Antibody mutations at the surface of a thiamine-binding domain protein

One threonine on the target lies where the starting antibody's CDR-H2, CDR-H3 and CDR-L3 loops meet. The target is a thiamine-binding protein domain-containing protein from Agaricomycetes, possibly a single domain of it. Nothing here is measured; every structure and outcome is a prediction.

Target: MEQNYDINMYLTVTLAPNSPYNKSPEALSTIHPLITHVGQVGALDDVQMLSVSKQGWAQRSEEVLASLKAAQGINRVDVQSLRQRSKRDEL

Starting Fv: VH: EVQLVQSGAEVKKPGSSVKVSCKASGYTSTRGAISWVRQAPGQGLEWMGVIFLSGVIKNYAQKFQGRVTITADESTSTAYMELSSLRSEDTAVYYCARSRPGTSYYFQYWGQGTLVTVSS VL: NFMLTQPHSVSESPGKTVTISCTRSSGSIDFALVQWYQQRPGSAPTTVIYESSKRPSGVPDRFSGSIDSSSNSASLTISGLKTEDEADYYCQSSEFGVLYIVFGGGTKLTVL

Predicted starting complex, target first:
Amino acid sequence: MEQNYDINMYLTVTLAPNSPYNKSPEALSTIHPLITHVGQVGALDDVQMLSVSKQGWAQRSEEVLASLKAAQGINRVDVQSLRQRSKRDEL
Amino acid sequence: EVQLVQSGAEVKKPGSSVKVSCKASGYTSTRGAISWVRQAPGQGLEWMGVIFLSGVIKNYAQKFQGRVTITADESTSTAYMELSSLRSEDTAVYYCARSRPGTSYYFQYWGQGTLVTVSS
Amino acid sequence: NFMLTQPHSVSESPGKTVTISCTRSSGSIDFALVQWYQQRPGSAPTTVIYESSKRPSGVPDRFSGSIDSSSNSASLTISGLKTEDEADYYCQSSEFGVLYIVFGGGTKLTVL
């Protein structure tokens, strides 16, 4: 699935070795109704990409993050950002 | 373009079991939760349970716990619902429903329904 | 567990506006996401509203959904009623984290 930062926020989650989500990563969407499971990040089988609409993120981001952090089997949650500007990266 | 095609109508006797299938077909790969929902004649929609294609994560409504078994075959994109110890009040149309790929909480796709009639 | 309560029936004339309520018995509707399904006789349900207020592609903009915190309810509003809108309408919500789904009892809409 192609990423569209115009309409979505993206997160990555790092799964614990015995996480039930390792065998059923699409079930990460059950943690909160606004979460869409996008897919595996590159070749890493313990890192999954999630999306939340920008509209839903603006209204409920704290709730989404709290739900992910409380879930069993998730070791780390990272919010992906477009704050890296190309001018800044060119230094 | 996703279609959910269910197995055909069945007539069953009390005390027996029924197994209804739900196959996803169409252009794109299917992901997301598969739920089973029934509707008795003249009645509302009743959620029975949910499964993911891996079969690892599933949940059943308390009313059906112990009588329902929901399974999935990821290689054929097919889910199954088996209801045992059938009674006349289990006469209903049984629907499968799926969320949009990567989501779990709303049913964008519905199967055509399978009528199960339980009579002696 | 919670219940979703809908009126049993509503009726209205073509061209008018109808609102169907869906009241949650416990827990706040403010954090719930509510779906609405239309079911015509003999047919499977189809989604007309998801995530409380969004329309799937192909659903007319005369269908709208909203949340009312003070009554702990969701609403489906259908404006410019057409005879083809005559159907049963179900709200649906969930208990997230445990993947538990609840439907309302359904509302029969008659267009007279």

H: and L: mark the antibody's heavy and light chains, and unprefixed residues are the target's. Numbering is sequential along each chain. Each step mutates the parent sequence, the best design so far, and is compared with it. Only improvements carry forward.

1. Problem: Is H:R31A with L:L33Q a gain-of-affinity change? Solution: No, predicted affinity falls. In the parent sequence, H:Arg31 grazes Glu26 and L:Leu33 rests against Pro33. The variant cannot be placed reliably, so its contacts are unknown. A polar glutamine may suit the proline ring less than leucine does, but either mutation could be responsible.

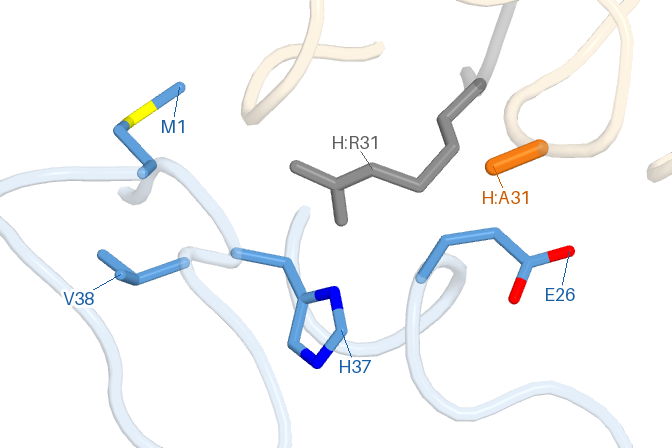
H:R31A is overlaid on the parent's pose, with the old side chain gray, the new one orange, and target residues Met1, Glu26, His37 and Val38 blue. These views use one predicted model apiece and draw its polar contacts as dashes; the description keeps to bonds found in a majority of the models.

2. Problem: Would H:R31K with H:L53I be expected to raise or lower binding? Solution: Neither; predicted binding stays about the same. Lysine keeps arginine's positive charge and its glancing contact with Glu26, while neither leucine nor isoleucine at H:53 engages the target consistently. The parent sequence stays.

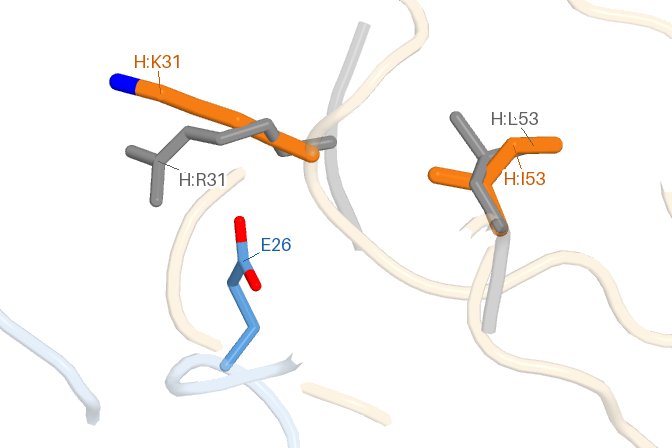
H:R31K and H:L53I appear with Glu26, the parent overlaid on the variant's pose.

3. Problem: H:Y105R, L:S28L and L:I101L together would impair recognition. True? Solution: Not true; recognition is predicted to improve. In CDR-H3, H:Arg105 keeps tyrosine's hydrogen bond to the Thr30 backbone but leans on Pro33 instead of Thr30. L:Leu28 brushes Arg60, where serine had no stable contact, and L:101 stays out of the interface. Elsewhere, H:Arg31 gains a salt bridge to Glu26. A long, flexible hydrogen-bond donor may suit the exposed backbone, though no mutation is isolated. All three carry forward.

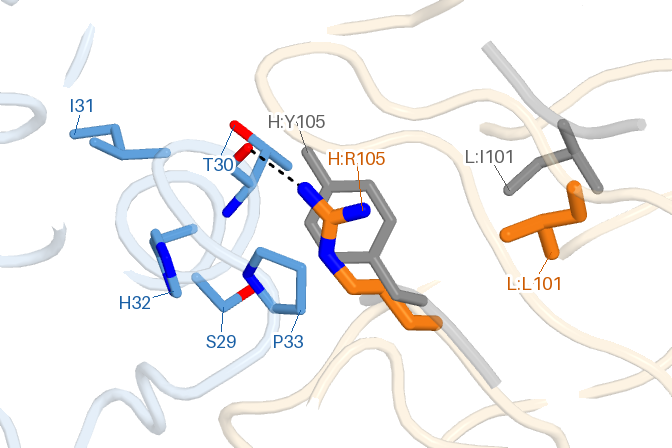
H:Y105R and L:I101L are shown with Ser29 through Pro33.

4. Problem: How would H:F52D change the interaction? Solution: It is predicted to weaken it greatly. H:Phe52 in CDR-H2 covers Glu26, Ala27 and Thr30 on a target helix, whereas the aspartate variant has no dependable pose. Losing the broad ring and putting a negative charge near Glu26 probably both hurt.

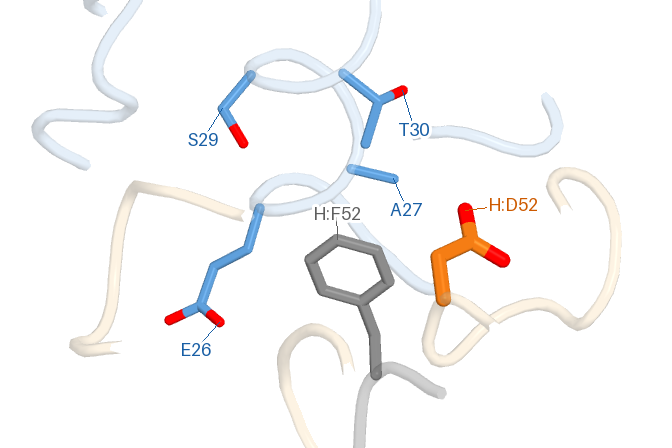
H:F52D is shown with Glu26, Ala27, Ser29 and Thr30.

5. Problem: Is H:Y106I a gain-of-affinity mutation? Solution: Yes, predicted affinity improves. Neither side chain holds a contact with the target, but the neighbours gain hydrogen bonds: from the H:Ser104 backbone to Ser29, and from H:Arg105 to the Ser29 backbone. H:Ser54 also settles against Lys23. Isoleucine may act indirectly, by changing how CDR-H3 sits. It joins the parent sequence.

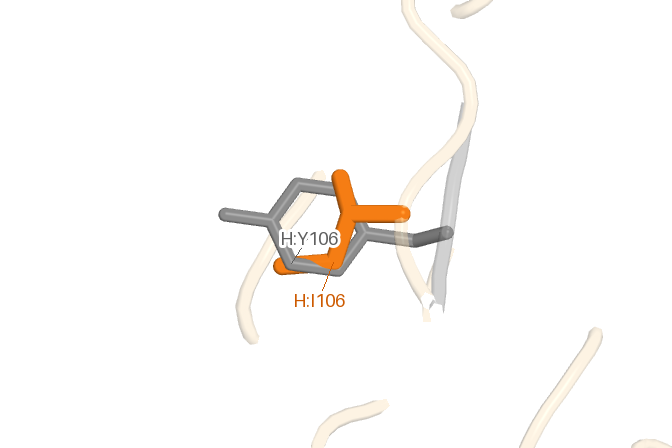
H:Y106I is shown, with no target residue near enough to draw.

6. Problem: Would H:T103Y be expected to raise or lower binding? Solution: Lower it, according to the prediction. H:Thr103 only skims Ser29 and Thr36. Tyrosine presses against Thr36, but H:Val56 loses Lys23, H:Ile57 loses Ser24 and L:Phe31 loses Gln55. The bulky ring may gain its local contact by shifting the other loops.

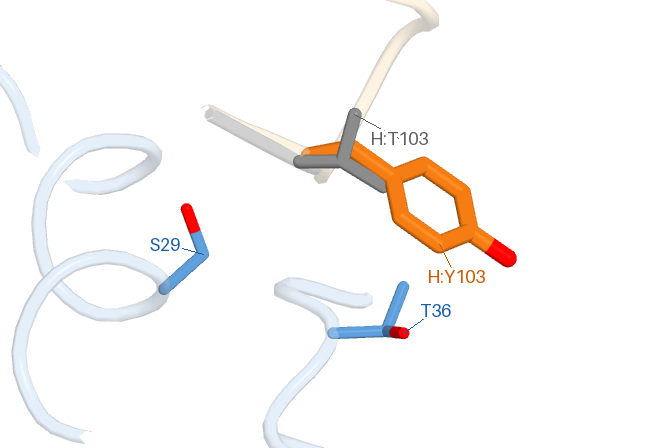
H:T103Y is shown with Ser29 and Thr36.

7. Problem: H:S104P would impair recognition. True? Solution: True, predicted recognition is severely impaired. H:Ser104 hydrogen-bonds to Ser29 through both backbone and side chain. Proline, lacking a hydroxyl and an amide hydrogen, merely lies against it, which likely explains the drop. H:Ser54 also loses Lys23, and new contacts from H:Arg31 to the His37 backbone and from H:Thr103 to Thr36 do not compensate.

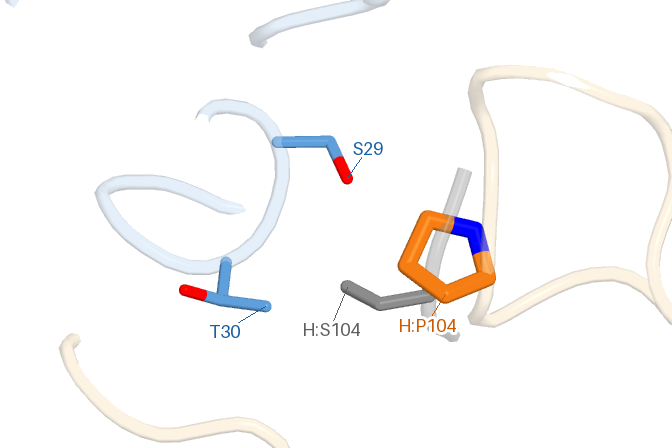
H:S104P is shown with Ser29 and Thr30.

8. Problem: How would H:T103Y, L:F96Y and L:L99I change the interaction? Solution: They would weaken it sharply in the model. In CDR-L3, L:Tyr96 keeps phenylalanine's contacts with His32 and Pro33 and adds Glu63, while L:Ile99 still meets Thr30. H:Tyr103 again presses on Thr36 as CDR-H2 loses packing against Lys23 and Ser24. The drop exceeds that in step 6, suggesting a cost from the light-chain pair that their contacts do not explain.

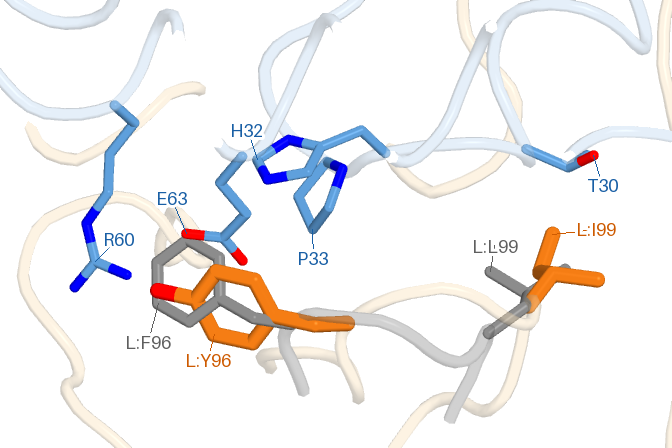
L:F96Y and L:L99I are shown with Thr30, His32, Pro33, Arg60 and Glu63.

9. Problem: Do H:V56G, H:T103N and L:F96S bring a gain in affinity? Solution: No, they reduce predicted affinity. H:Gly56 trades valine's packing against Pro20 and Lys23 for a backbone hydrogen bond to Ser24. H:Asn103 touches the target only lightly, as threonine does, and L:Ser96 keeps Pro33 but loses His32. H:Ser54 rearranges its contacts, and H:Ser104 loses its backbone bond to Ser29. Reduced nonpolar contact may contribute, but the mutations cannot be separated here.

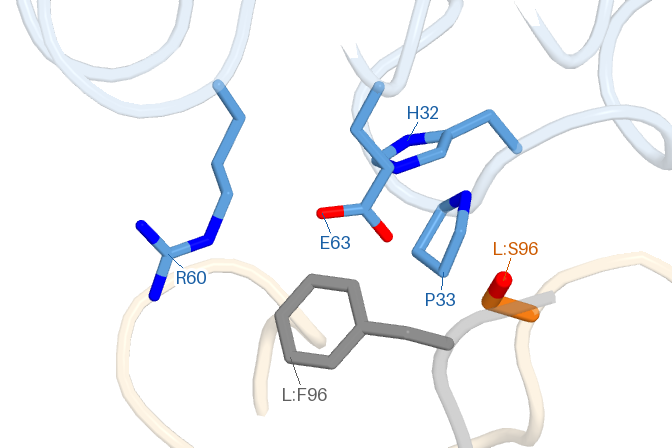
L:F96S is shown with His32, Pro33, Arg60 and Glu63.

10. Problem: Would H:G102T be expected to raise or lower binding? Solution: Lower it, by a large predicted margin. H:Gly102 forms a main-chain hydrogen bond with the backbone of His37, on a target strand. The threonine variant yields no trustworthy placement. So close an approach may need glycine's small size or its freedom of backbone angles.

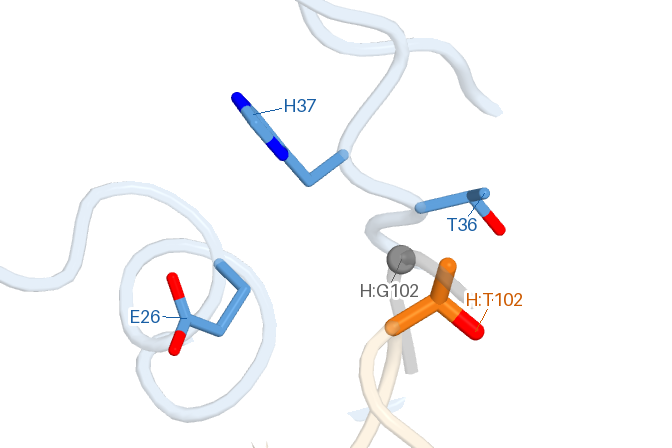
H:G102T is shown with Glu26, Thr36 and His37.

11. Problem: H:A33G, H:G102N and H:R105L together would impair recognition. True? Solution: True, modelled recognition suffers greatly. H:Gly33 gives up alanine's faint contact with Glu26, and H:Asn102 bonds to the His37 backbone through its side chain instead of its main chain. H:Leu105 still meets Thr30 but loses Pro33 and arginine's bonds to the Ser29 and Thr30 backbone. Light-chain gains at Thr30 and Pro33 accompany losses elsewhere at Lys23, Ser24 and Gln55. Disrupted CDR-H3 hydrogen bonding is a plausible shared cause.

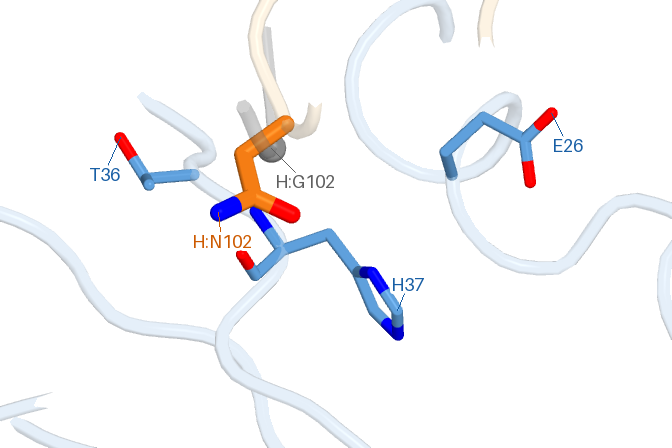
H:G102N is shown with Glu26, Thr36 and His37.

12. Problem: How would H:T103N alone change the interaction? Solution: It is predicted to weaken it greatly. Threonine skims Ser29 and Thr36; asparagine also grazes Glu26, Pro33 and Ile35 without holding any firmly, and H:Ile57 loses Ser24. Threonine's branched side chain may help shape the loop, but the contacts do not explain why this fares worse than step 9.

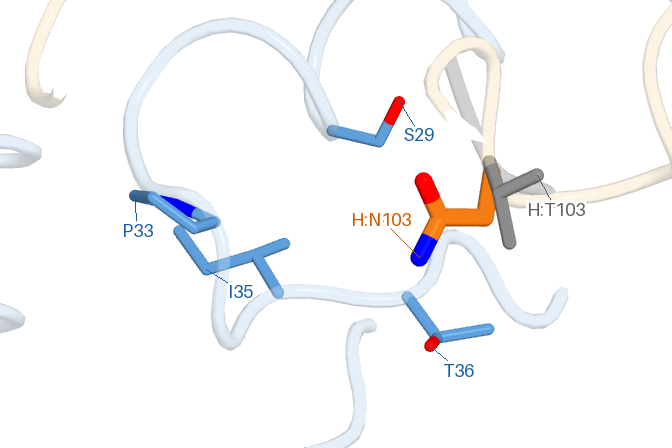
H:T103N is shown with Ser29, Pro33, Ile35 and Thr36.

13. Problem: Is H:V56G with H:P101G and H:T103N a gain-of-affinity combination? Solution: No, computed affinity falls steeply. H:Gly56 abandons Pro20 and Lys23, H:Gly101 loses proline's light touch on Thr36, and H:Asn103 again makes only glancing contacts. The H:Gly55 backbone gains a bond to Ser24, but H:Ser54 loses Lys23 and L:Phe31 loses Gln55. The new glycines may loosen both loops, although H:T103N is very costly even alone.

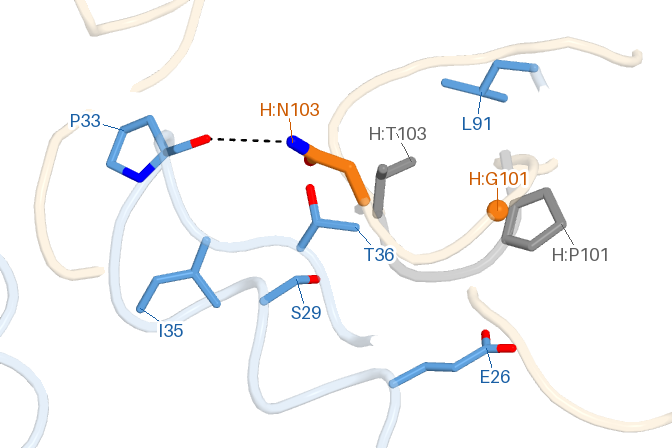
H:T103N and H:P101G are shown with target residues including Glu26, Ser29, Pro33, Ile35 and Thr36.

14. Problem: Would H:R31H with H:F107L be expected to raise or lower binding? Solution: Raise it, according to the prediction. In this parent sequence H:Arg31 only grazes Glu26, whereas histidine sits against it. Neither residue at H:107 engages the target. The H:Gly32 backbone loses a bond to Glu26, and H:Ile57 loses Ser24. The compact ring may fit better, or leucine may help indirectly through the base of CDR-H3. Both carry forward.

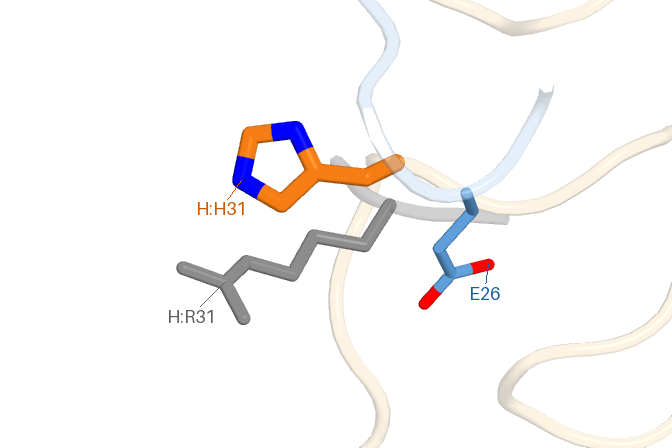
H:R31H is shown with Glu26.

15. Problem: H:S54R with H:G102D would impair recognition. True? Solution: True, and the predicted loss is large. H:Ser54 lies against Lys23 and hydrogen-bonds to Ser24, while H:Gly102 pairs with the His37 backbone. The variant's pose is too uncertain to read. Arginine may crowd or repel Lys23, and aspartate may obstruct the approach to the strand; either could suffice.

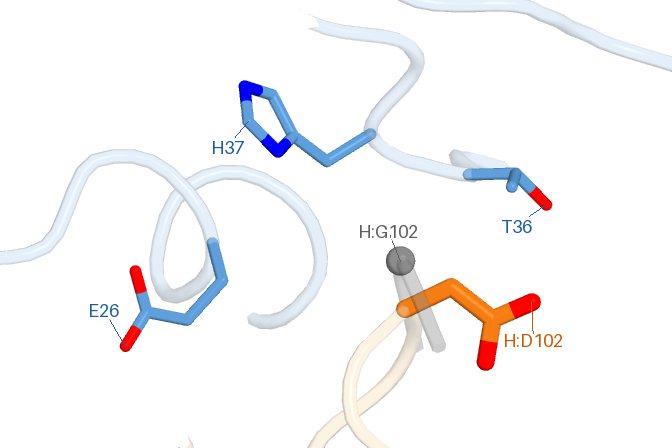
H:G102D is shown with Glu26, Thr36 and His37.

16. Problem: How would L:L33W change the interaction? Solution: It is expected to weaken it. L:Leu33 now lightly touches Pro33 and Leu34, and tryptophan only brushes Pro33. The larger ring seems to add bulk without useful packing, though such faint contacts explain little.

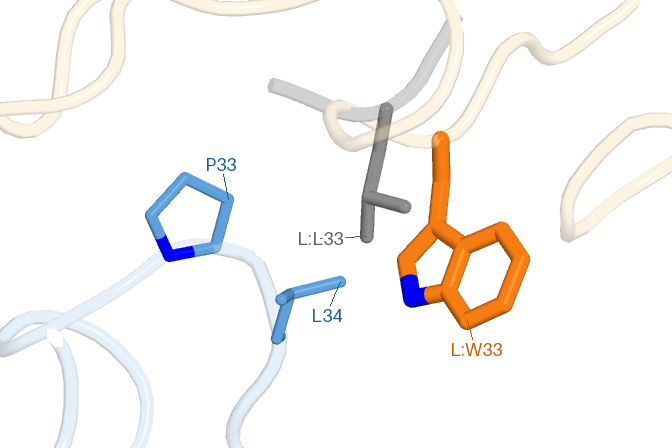
L:L33W is shown with Pro33 and Leu34.

17. Problem: Is H:R105P with L:L33V a gain-of-affinity change? Solution: No, predicted affinity drops sharply. H:Arg105 bonds to the Ser29 and Thr30 backbone and lies across Thr30 and Pro33, while L:Leu33 skims Pro33 and Leu34. No reliable pose emerges for the variant. Proline cannot donate those bonds and may bend the loop, but valine's share is unknown.

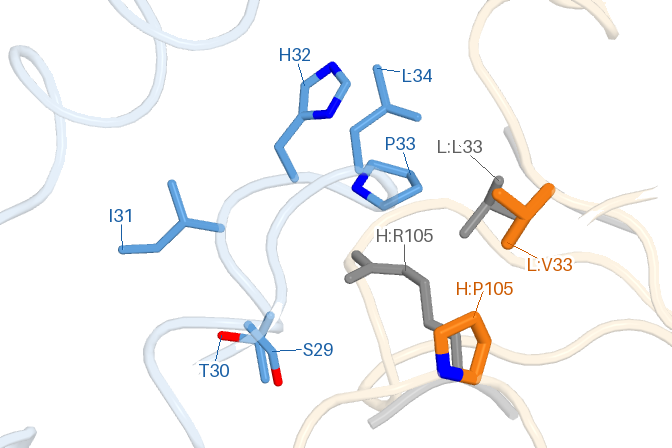
H:R105P and L:L33V are overlaid on the parent's pose, with Ser29 through Leu34.

18. Problem: Would H:H31N, H:F52L and H:V56L be expected to raise or lower binding? Solution: Lower it greatly, the model predicts. H:Asn31 keeps the Glu26 contact. H:Phe52 spans Ser24, Glu26, Ala27 and Thr30, but leucine reaches only Ala27. H:Leu56 keeps Pro20 and exchanges Lys23 for Ser24, while H:Ser54 loses Lys23 and H:Ile57 loses Pro20 and Tyr21. A poorer fit across CDR-H2 seems likely, without singling out one mutation.

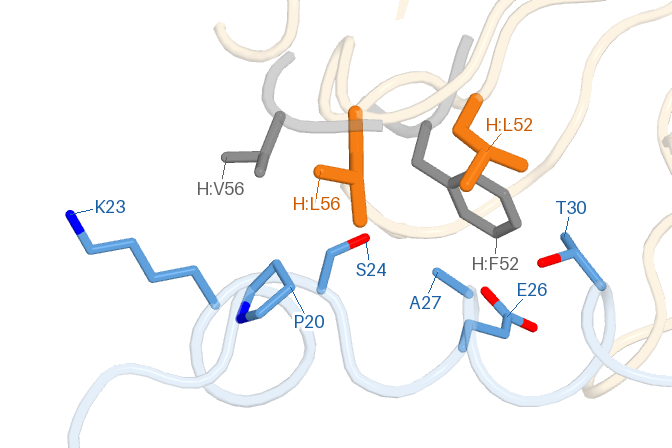
H:F52L and H:V56L are shown with Pro20, Lys23, Ser24, Glu26, Ala27 and Thr30.

The best design is the one from step 14, predicted to bind far better than the start. It carries H:R31H, H:Y105R, H:Y106I, H:F107L, L:S28L and L:I101L, and its interface is modelled with confidence.

Final Fv: VH: EVQLVQSGAEVKKPGSSVKVSCKASGYTSTHGAISWVRQAPGQGLEWMGVIFLSGVIKNYAQKFQGRVTITADESTSTAYMELSSLRSEDTAVYYCARSRPGTSRILQYWGQGTLVTVSS VL: NFMLTQPHSVSESPGKTVTISCTRSSGLIDFALVQWYQQRPGSAPTTVIYESSKRPSGVPDRFSGSIDSSSNSASLTISGLKTEDEADYYCQSSEFGVLYLVFGGGTKLTVL

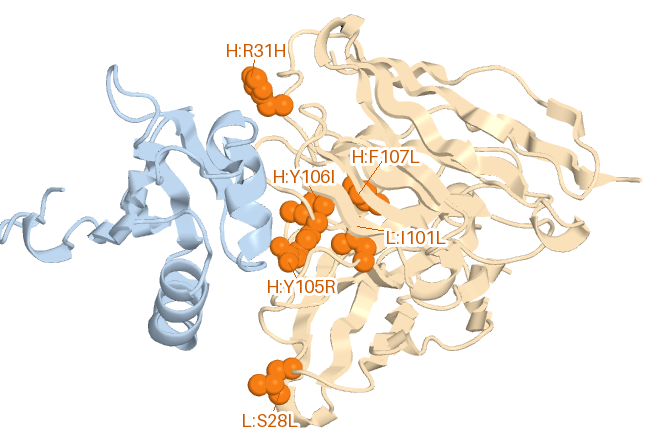
The final complex shows the target in pale blue and the antibody in pale orange, with side chains that differ from the start as orange spheres.

Against this target, the predictions favor nonpolar packing from CDR-H2 beside hydrogen bonding from CDR-H3. In CDR-H2, that means an aromatic ring at H:52 over Glu26, Ala27 and Thr30, a small hydroxyl at H:54 for Ser24, and branched aliphatic residues at H:56 and H:57 around Pro20. In CDR-H3, it means glycine at H:102 against the His37 backbone, threonine at H:103, serine at H:104 for Ser29, and a long donor such as arginine at H:105 for the Ser29 and Thr30 backbone. Isoleucine is preferred to tyrosine at H:106, despite having no lasting contact itself.

Around this core, the favored design sets H:His31 against Glu26, L:Phe96 against Pro33, L:Leu99 against Thr30, and L:Phe31 against Leu34, Gly56, Gln59 and Arg60. The predictions disfavor an acid at H:52, a side chain at H:102, tyrosine or asparagine at H:103, proline where CDR-H3 donates hydrogen bonds, and tryptophan at L:33.